# A Two-Helix Minibinder Against ArsD: Swaps at the Interface

The target is the arsenical resistance operon trans-acting repressor ArsD from Bacillaceae, possibly only one domain of it. Both the structures and the changes in binding described here were computed with models, and none has been tested in the laboratory.

Target sequence: MKNKVEIFDPALCCPTGVCGTDVNPELTKIARLVSVLSGMGYDVKRYNLAQEAMHFSTNPDVIKLMDTEGVESLPAVVVDGELVFSGRYPTITEFAQWFEMEDSELREKMKTPKKTLNML

The starting design was a 70-residue minibinder, modeled as two helices joined by an acidic loop.

Starting design: GSAKSEEIRALIAALSSTIRVTINIIRNAAAAADDDDDDDADDEIRKILKGAIRILRILYKEIKKKLDDA

Computed backbone of the complex, before any changes:
Amino acid sequence: MKNKVEIFDPALCCPTGVCGTDVNPELTKIARLVSVLSGMGYDVKRYNLAQEAMHFSTNPDVIKLMDTEGVESLPAVVVDGELVFSGRYPTITEFAQWFEMEDSELREKMKTPKKTLNML
Amino acid sequence: GSAKSEEIRALIAALSSTIRVTINIIRNAAAAADDDDDDDADDEIRKILKGAIRILRILYKEIKKKLDDA
């Protein structure tokens, strides 16, 4: 079982996936997924380049990625200190594998609605 | 329109945040100079500063690139 997943977001990343009237489905999905996993007790963190540069400055693999491929290479995904991929967010299946849970279990947790007044 | 300006402003914010972190590390290291002989702590501070300076270079290059494309 993996212990820690760290996601290094670009500076313009809207953490909720909702930026004014624009909705980015991938960002909305990862925001919910990180919230669900954190609520289950798993160590999943996101760092934004504009606010949390310290975490970037202490990770040589992330610095090397940015230096060679630019800031557009983000997000960078680090699992237990190892950069595993970049340019996309992890899938539900990848998180389920890392934390040794059934894919269906995590998908079911994701179906719990985070609805507001607009769903009435 | 403003999409390029928002990208540049976000990169400037990242630059400012990185500068502030770098200055704070230097200031705290200077204030904590009680003749501590722990070479591992000094090496860790040097690695953090080196990483921060590298990020400053990357951000500057990206900002310049976006300004030149305007």

In the model, helix 1 ran along the target's loops, with E7 and A10 near L12, A14 against L49 and A50, and V21 on M54. Helix 2 lay across two target helices. There I55 met F56, S57 and I63, I58 met M66 and D67, and I48 touched T58. Two salt bridges framed this side, from the binder's R54 to the target's D67 and from K66 to E72. The binder's E62 leaned on V71 but sat close to E72, which carries the same negative charge.

## A14->L and K66->R

This variant combined A14->L in helix 1 with K66->R in helix 2. It was predicted to bind more weakly, so the reference stayed as it was. A14 had rested on the target's L49 and A50, and K66 had paired with E72. The model settled on no reliable placement for the new variant, so its contacts cannot be read. Leucine's extra bulk may have been hard to fit at 14, but the two swaps were not separated.

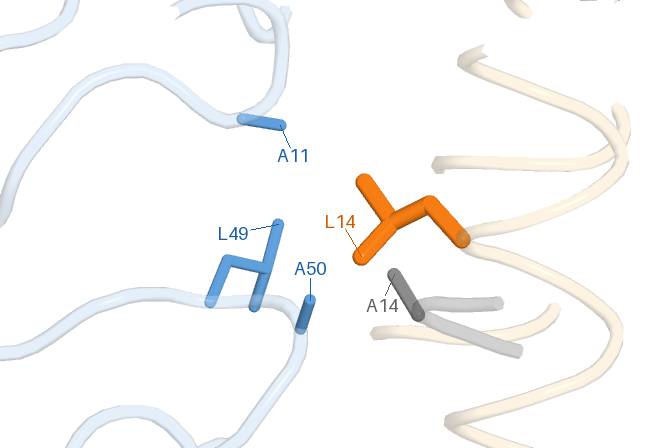
The A14->L swap near target residues A11, L49 and A50, with the old side chain in gray, the new one in orange and the target's residues in blue. These views use one predicted model apiece and draw its polar contacts as dashes; the text follows the consensus of the predictions, so the two can differ.

## A10->N and I55->L

The next variant carried A10->N in helix 1 and I55->L in helix 2. Predicted binding was improved, and both swaps entered the reference. N10 gained a side-chain hydrogen bond to the backbone of the target's A11 and reached C13 as well as L12. L55 kept S57 and I63, gave up F56, and added L49, A53 and M66. A polar group for an exposed backbone and a well-placed greasy side chain both plausibly helped, though their shares are unknown.

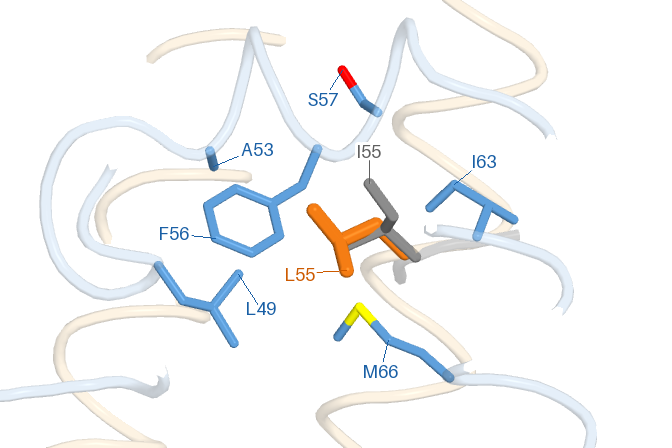
The I55->L swap among target residues L49, A53, F56, S57, I63 and M66.

## T18->A and A52->S

Here T18->A in helix 1 was paired with A52->S in helix 2. Predicted binding was essentially unchanged, and the reference was kept. Both positions sat at the rim: residue 18 grazed the target's A53 and residue 52 grazed S57, before and after. N10 lost its contact with L12, with no visible penalty. Small side chains making such slight contact probably had little to contribute either way.

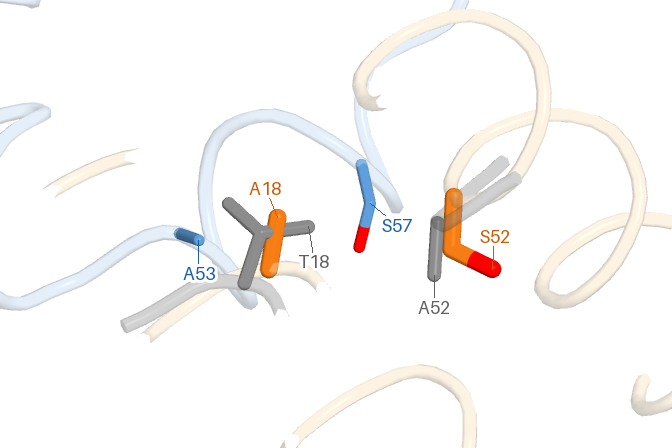
The T18->A and A52->S swaps near target residues A53 and S57.

## S17->A and E62->L

This variant joined S17->A in helix 1 to E62->L in helix 2. By the model, it was much less likely to bind, and neither swap was carried forward. S17 had lightly touched the target's A50, Q51, E52 and A53, while E62 had leaned on V71 beside the like-charged E72. No trustworthy pose came out for the variant. Removing the acid might have been expected to help, so the contacts do not explain the size of the drop.

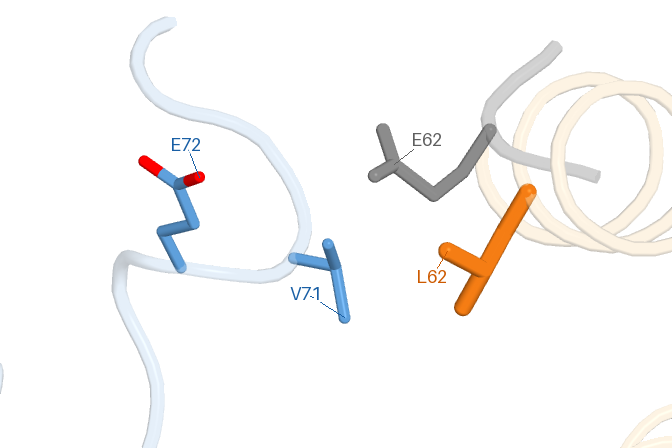
The E62->L swap near target residues V71 and E72.

## D35->N and I48->M

D35->N fell in the loop between the helices, and I48->M near the start of helix 2. The variant was predicted to bind more tightly and became the reference. D35 had no steady contact with the target, and neither did N35. I48 had touched the target's M54 and T58, yet M48 held no lasting contact at all. The gain therefore came despite lost contacts, which leave it unexplained.

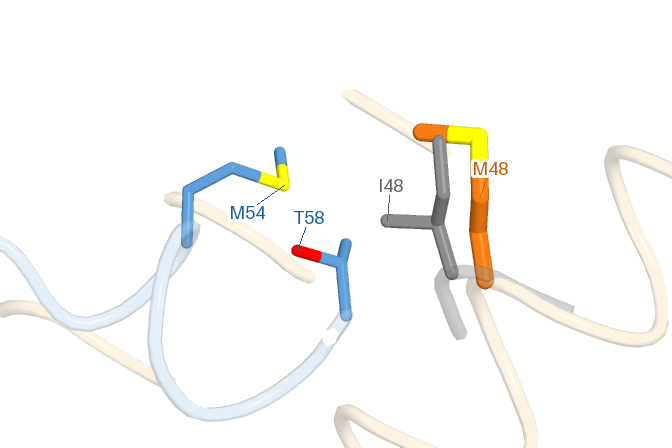
The I48->M swap near target residues M54 and T58.

## R54->W, L59->W and K66->Y

Three helix 2 residues became aromatic together: R54->W, L59->W and K66->Y. The combination was predicted to impair binding severely, and the reference stood. R54 had bridged to the target's D67 and covered I63, K66 had paired with E72, and L59 had brushed L49 and V71. The variant yielded no dependable pose. Losing two positive charges opposite two acids is a likely part of the problem, alongside the added bulk.

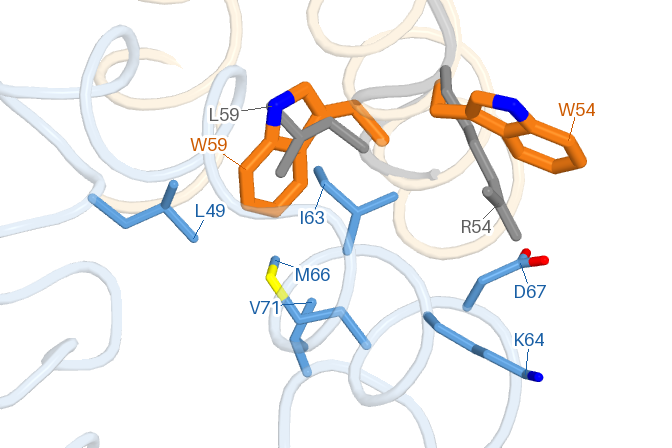
The R54->W and L59->W swaps near target residues L49, I63, K64, M66, D67 and V71.

## E6->Y, A14->P and I58->V

This variant held E6->Y and A14->P in helix 1 and I58->V in helix 2. It was predicted to diminish binding, and the reference was retained. V58 still met the target's M66 and D67, and the binder's K61 even gained a salt bridge to D67. On helix 1, however, P14 traded L49 for A11, Y6 found no steady partner, and N10 lost its hydrogen bond to the backbone of A11. Proline disfavors a regular helix, which may have disturbed this stretch.

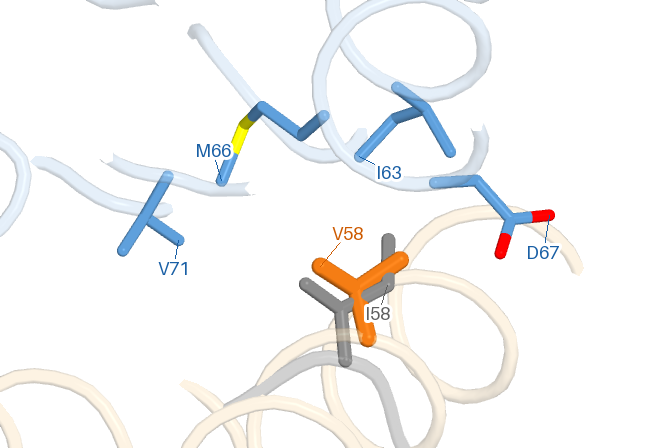
The I58->V swap near target residues I63, M66, D67 and V71.

## I12->E, T22->I and L59->I

I12->E and T22->I lay in helix 1, and L59->I in helix 2. Predicted binding was improved, and all three swaps joined the reference. Residues 12 and 22 touched nothing steadily on the target, before or after. I59 turned L59's fleeting contact with L49 into a firm one, while the binder's A13 settled on A50 and L55 regained F56. The better greasy fit around L49 may have contributed, but the swaps were not tested apart.

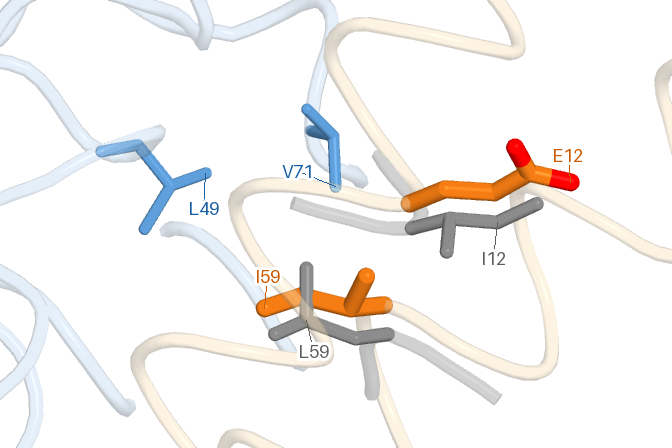
The L59->I and I12->E swaps near target residues L49 and V71.

## R54->W and L55->V

Two neighbors in helix 2 changed: R54->W and L55->V. The variant was predicted to bind far more weakly, leaving the reference in place. W54 still lay against the target's I63 and D67 but could not form the salt bridge. V55 kept F56, S57 and I63 while losing L49, A53 and M66. Lost charge pairing and a shorter side chain both fit the result, without showing which mattered more.

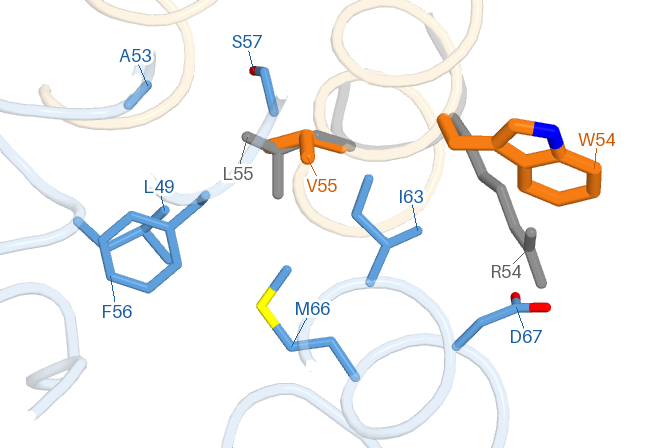
The L55->V and R54->W swaps near target residues L49, A53, F56, S57, I63, M66 and D67.

## A13->Q and I58->P

This variant placed A13->Q in helix 1 and I58->P in helix 2. It was far less likely to bind, by the model, and the reference did not change. Q13 only skimmed the target's A50, where A13 had sat firmly. P58 kept M66 but lost D67, and nearby L55 let go of L49 and A53. A proline within helix 2 probably disturbed its shape, though Q13 may share the blame.

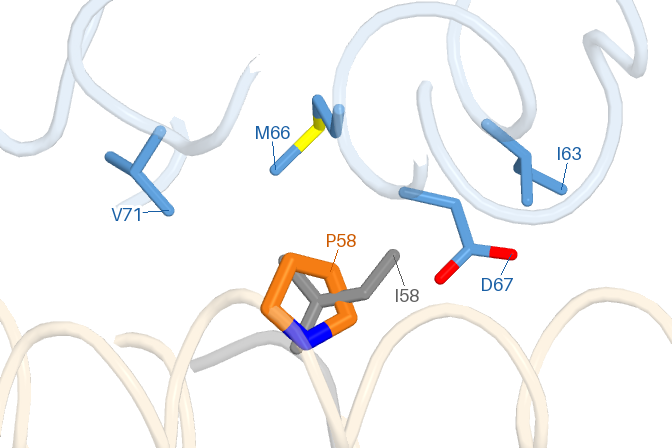
The I58->P swap near target residues I63, M66, D67 and V71.

## S17->E, V21->G and R54->V

S17->E and V21->G altered helix 1, and R54->V altered helix 2. Together they were predicted to reduce binding, and the reference was kept. S17 had hydrogen-bonded to the backbone of the target's Q51 and A53; E17 lay against both residues without those bonds. G21 lost A53 and nearly all of M54, and V54 touched I63 and D67 but had no charge to pair with D67. Each swap removed something useful, so the loss cannot be assigned to one.

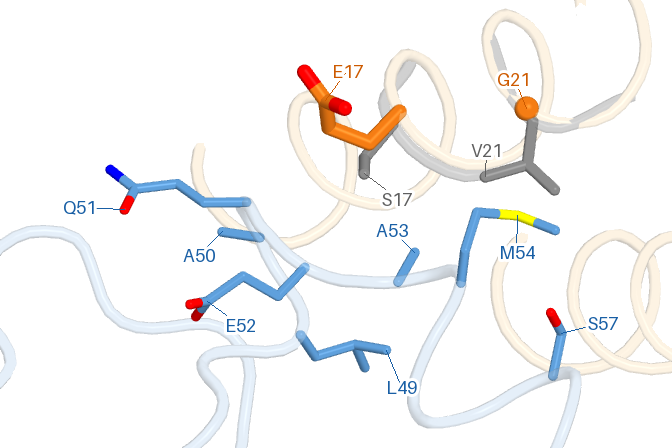
The S17->E and V21->G swaps near target residues L49, A50, Q51, E52, A53, M54 and S57.

## L55->F

L55->F was made alone, in the middle of helix 2. Predicted binding was sharply reduced, and L55 remained in the reference. L55 had touched six target residues: L49, A53, F56, S57, I63 and M66. With F55, the model found no pose it could trust. Because nothing else changed, the drop belongs to this swap, and the rigid aromatic ring was probably too large for so enclosed a spot.

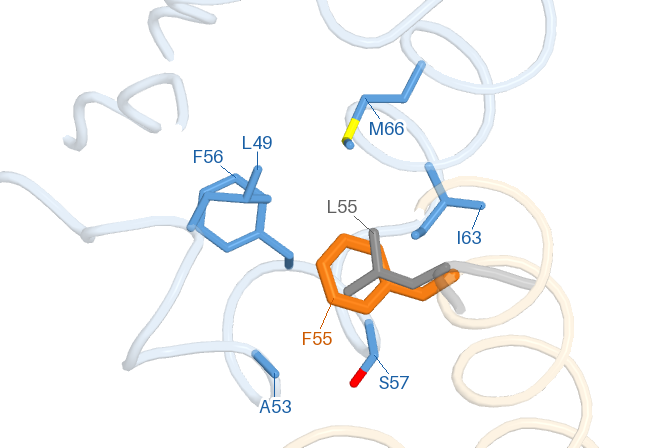
The L55->F swap among target residues L49, A53, F56, S57, I63 and M66.

## V21->K

V21->K was also a single swap, in helix 1. It was predicted to weaken binding greatly, and the reference kept its valine. V21 had rested on the target's A53 and M54; K21 held only M54. Nearby, A13 lost A50 and S17 lost its hydrogen bond to the backbone of A53. A charged lysine likely suits this greasy patch poorly.

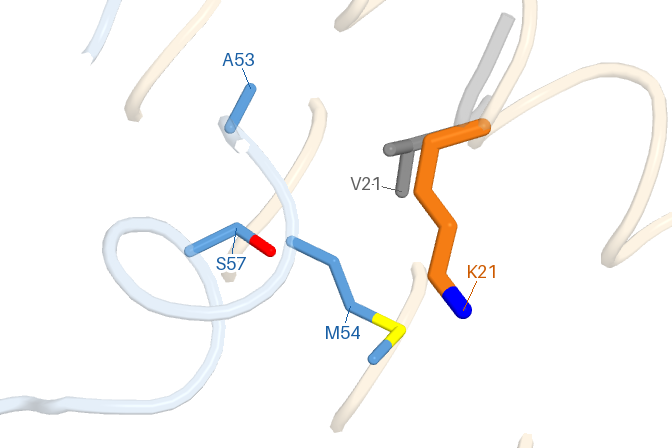
The V21->K swap near target residues A53, M54 and S57.

## N10->Y, A14->R and L55->M

N10->Y and A14->R changed helix 1, while L55->M changed helix 2. The variant was predicted to bind much more weakly, and none of its swaps was kept. N10 had hydrogen-bonded to the backbone of the target's A11, A14 had sat on L49, and L55 had held its six-residue cluster. No reliable pose remained to compare. Large side chains at 10 and 14 may have crowded the interface, but the swaps cannot be told apart.

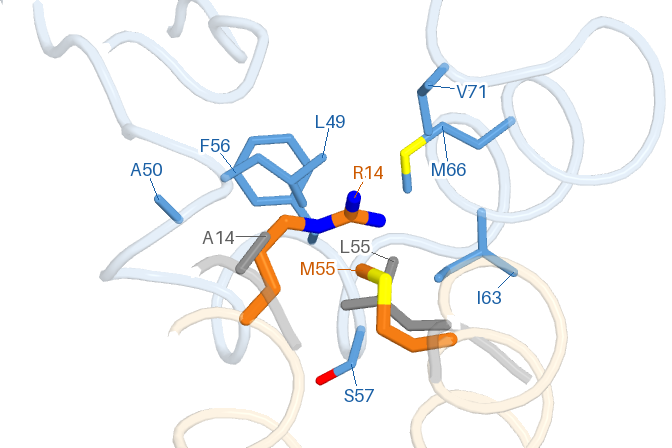
The L55->M and A14->R swaps near target residues L49, A50, F56, S57, I63, M66 and V71.

## L11->M, A13->L and S17->N

All three swaps, L11->M, A13->L and S17->N, fell in helix 1. Predicted binding was reduced, and the reference carried on unchanged. M11 gained firm contact with the target's A11 and L49, and L13 stayed on A50. N17, though, exchanged hydrogen bonds to the backbone of Q51 and A53 for one to A50, and L55 lost L49. More greasy contact did not make up the difference, perhaps because S17's small polar group suited its place better.

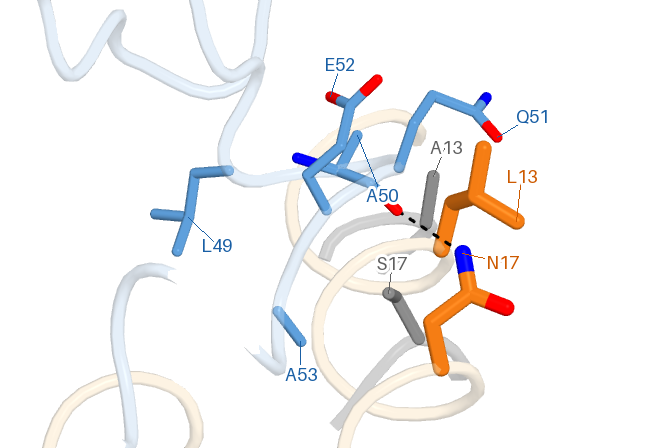
The S17->N and A13->L swaps near target residues L49, A50, Q51, E52 and A53.

## E62->A

E62->A stood alone, in helix 2. It was predicted to boost binding and became part of the reference. E62 had rested on the target's V71 with its negative charge close to that of E72. A62 kept the contact with V71 and removed the charge. Relief of that repulsion is the simplest explanation, and no other swap clouds it.

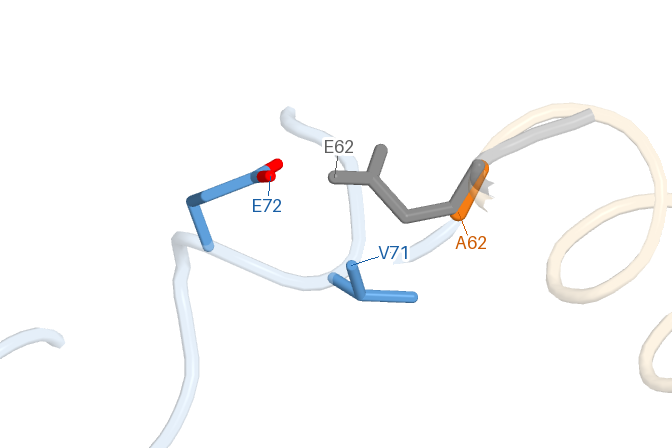
The E62->A swap near target residues V71 and E72.

## R54->K and A62->N

The last variant paired R54->K with A62->N, both in helix 2. It was predicted to bind more weakly, so R54 and A62 stayed. K54 preserved the salt bridge to the target's D67 and the contact with I63, and N62 even added a hydrogen bond to the backbone of V71. On paper little was lost, so the contacts do not explain the decline.

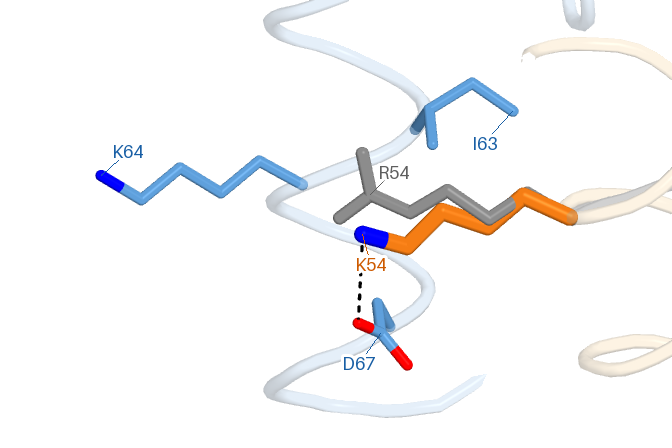
The R54->K swap near target residues I63, K64 and D67.

## The final design

The best design was the reference after E62->A. It carried A10->N, I55->L, D35->N, I48->M, I12->E, T22->I, L59->I and E62->A, and was predicted to bind far more tightly than the starting design, with a confidently modeled interface.

Final design: GSAKSEEIRNLEAALSSTIRVIINIIRNAAAAADNDDDDDADDEIRKMLKGAIRLLRIIYKAIKKKLDDA

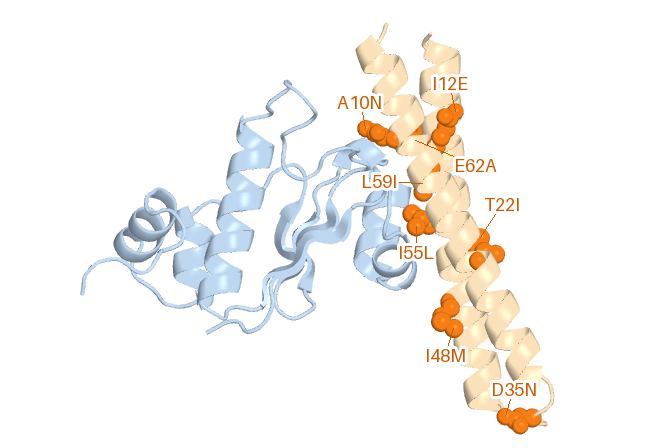
The whole final complex, with the target in pale blue, the binder in pale orange and the side chains that differ from the start as orange spheres.

## What this target wants from a binder

The predictions favor a greasy center on helix 2. Leucine at 55, among the target's L49, A53, F56, S57, I63 and M66, was the best choice seen: phenylalanine failed alone, and valine and methionine appeared only in losing combinations. Isoleucine at 58 and 59 supports it, over M66 and D67 and over L49.

Helix 1 favors small or modest side chains. Valine at 21 suits A53 and M54, and lysine there was clearly costly. Alanine at 13 and 14 and serine at 17 were never bettered, though their replacements always came in company. Asparagine at 10 offers a hydrogen bond to the backbone of A11, but it arrived together with L55.

Charge should complement the target's acids. Arginine at 54 faces D67 and lysine at 66 faces E72; every replacement tried lost ground, always alongside other swaps. Near E72, the predictions favor a small neutral alanine at 62 over an acid.

What to avoid, as far as the predictions go, is an aromatic ring at 55, a positive charge at 21 and a negative one beside E72. Proline within either helix also looks risky, though it was never tested alone. Contacts are only a partial guide, since some variants gained while losing them and others faded while keeping them.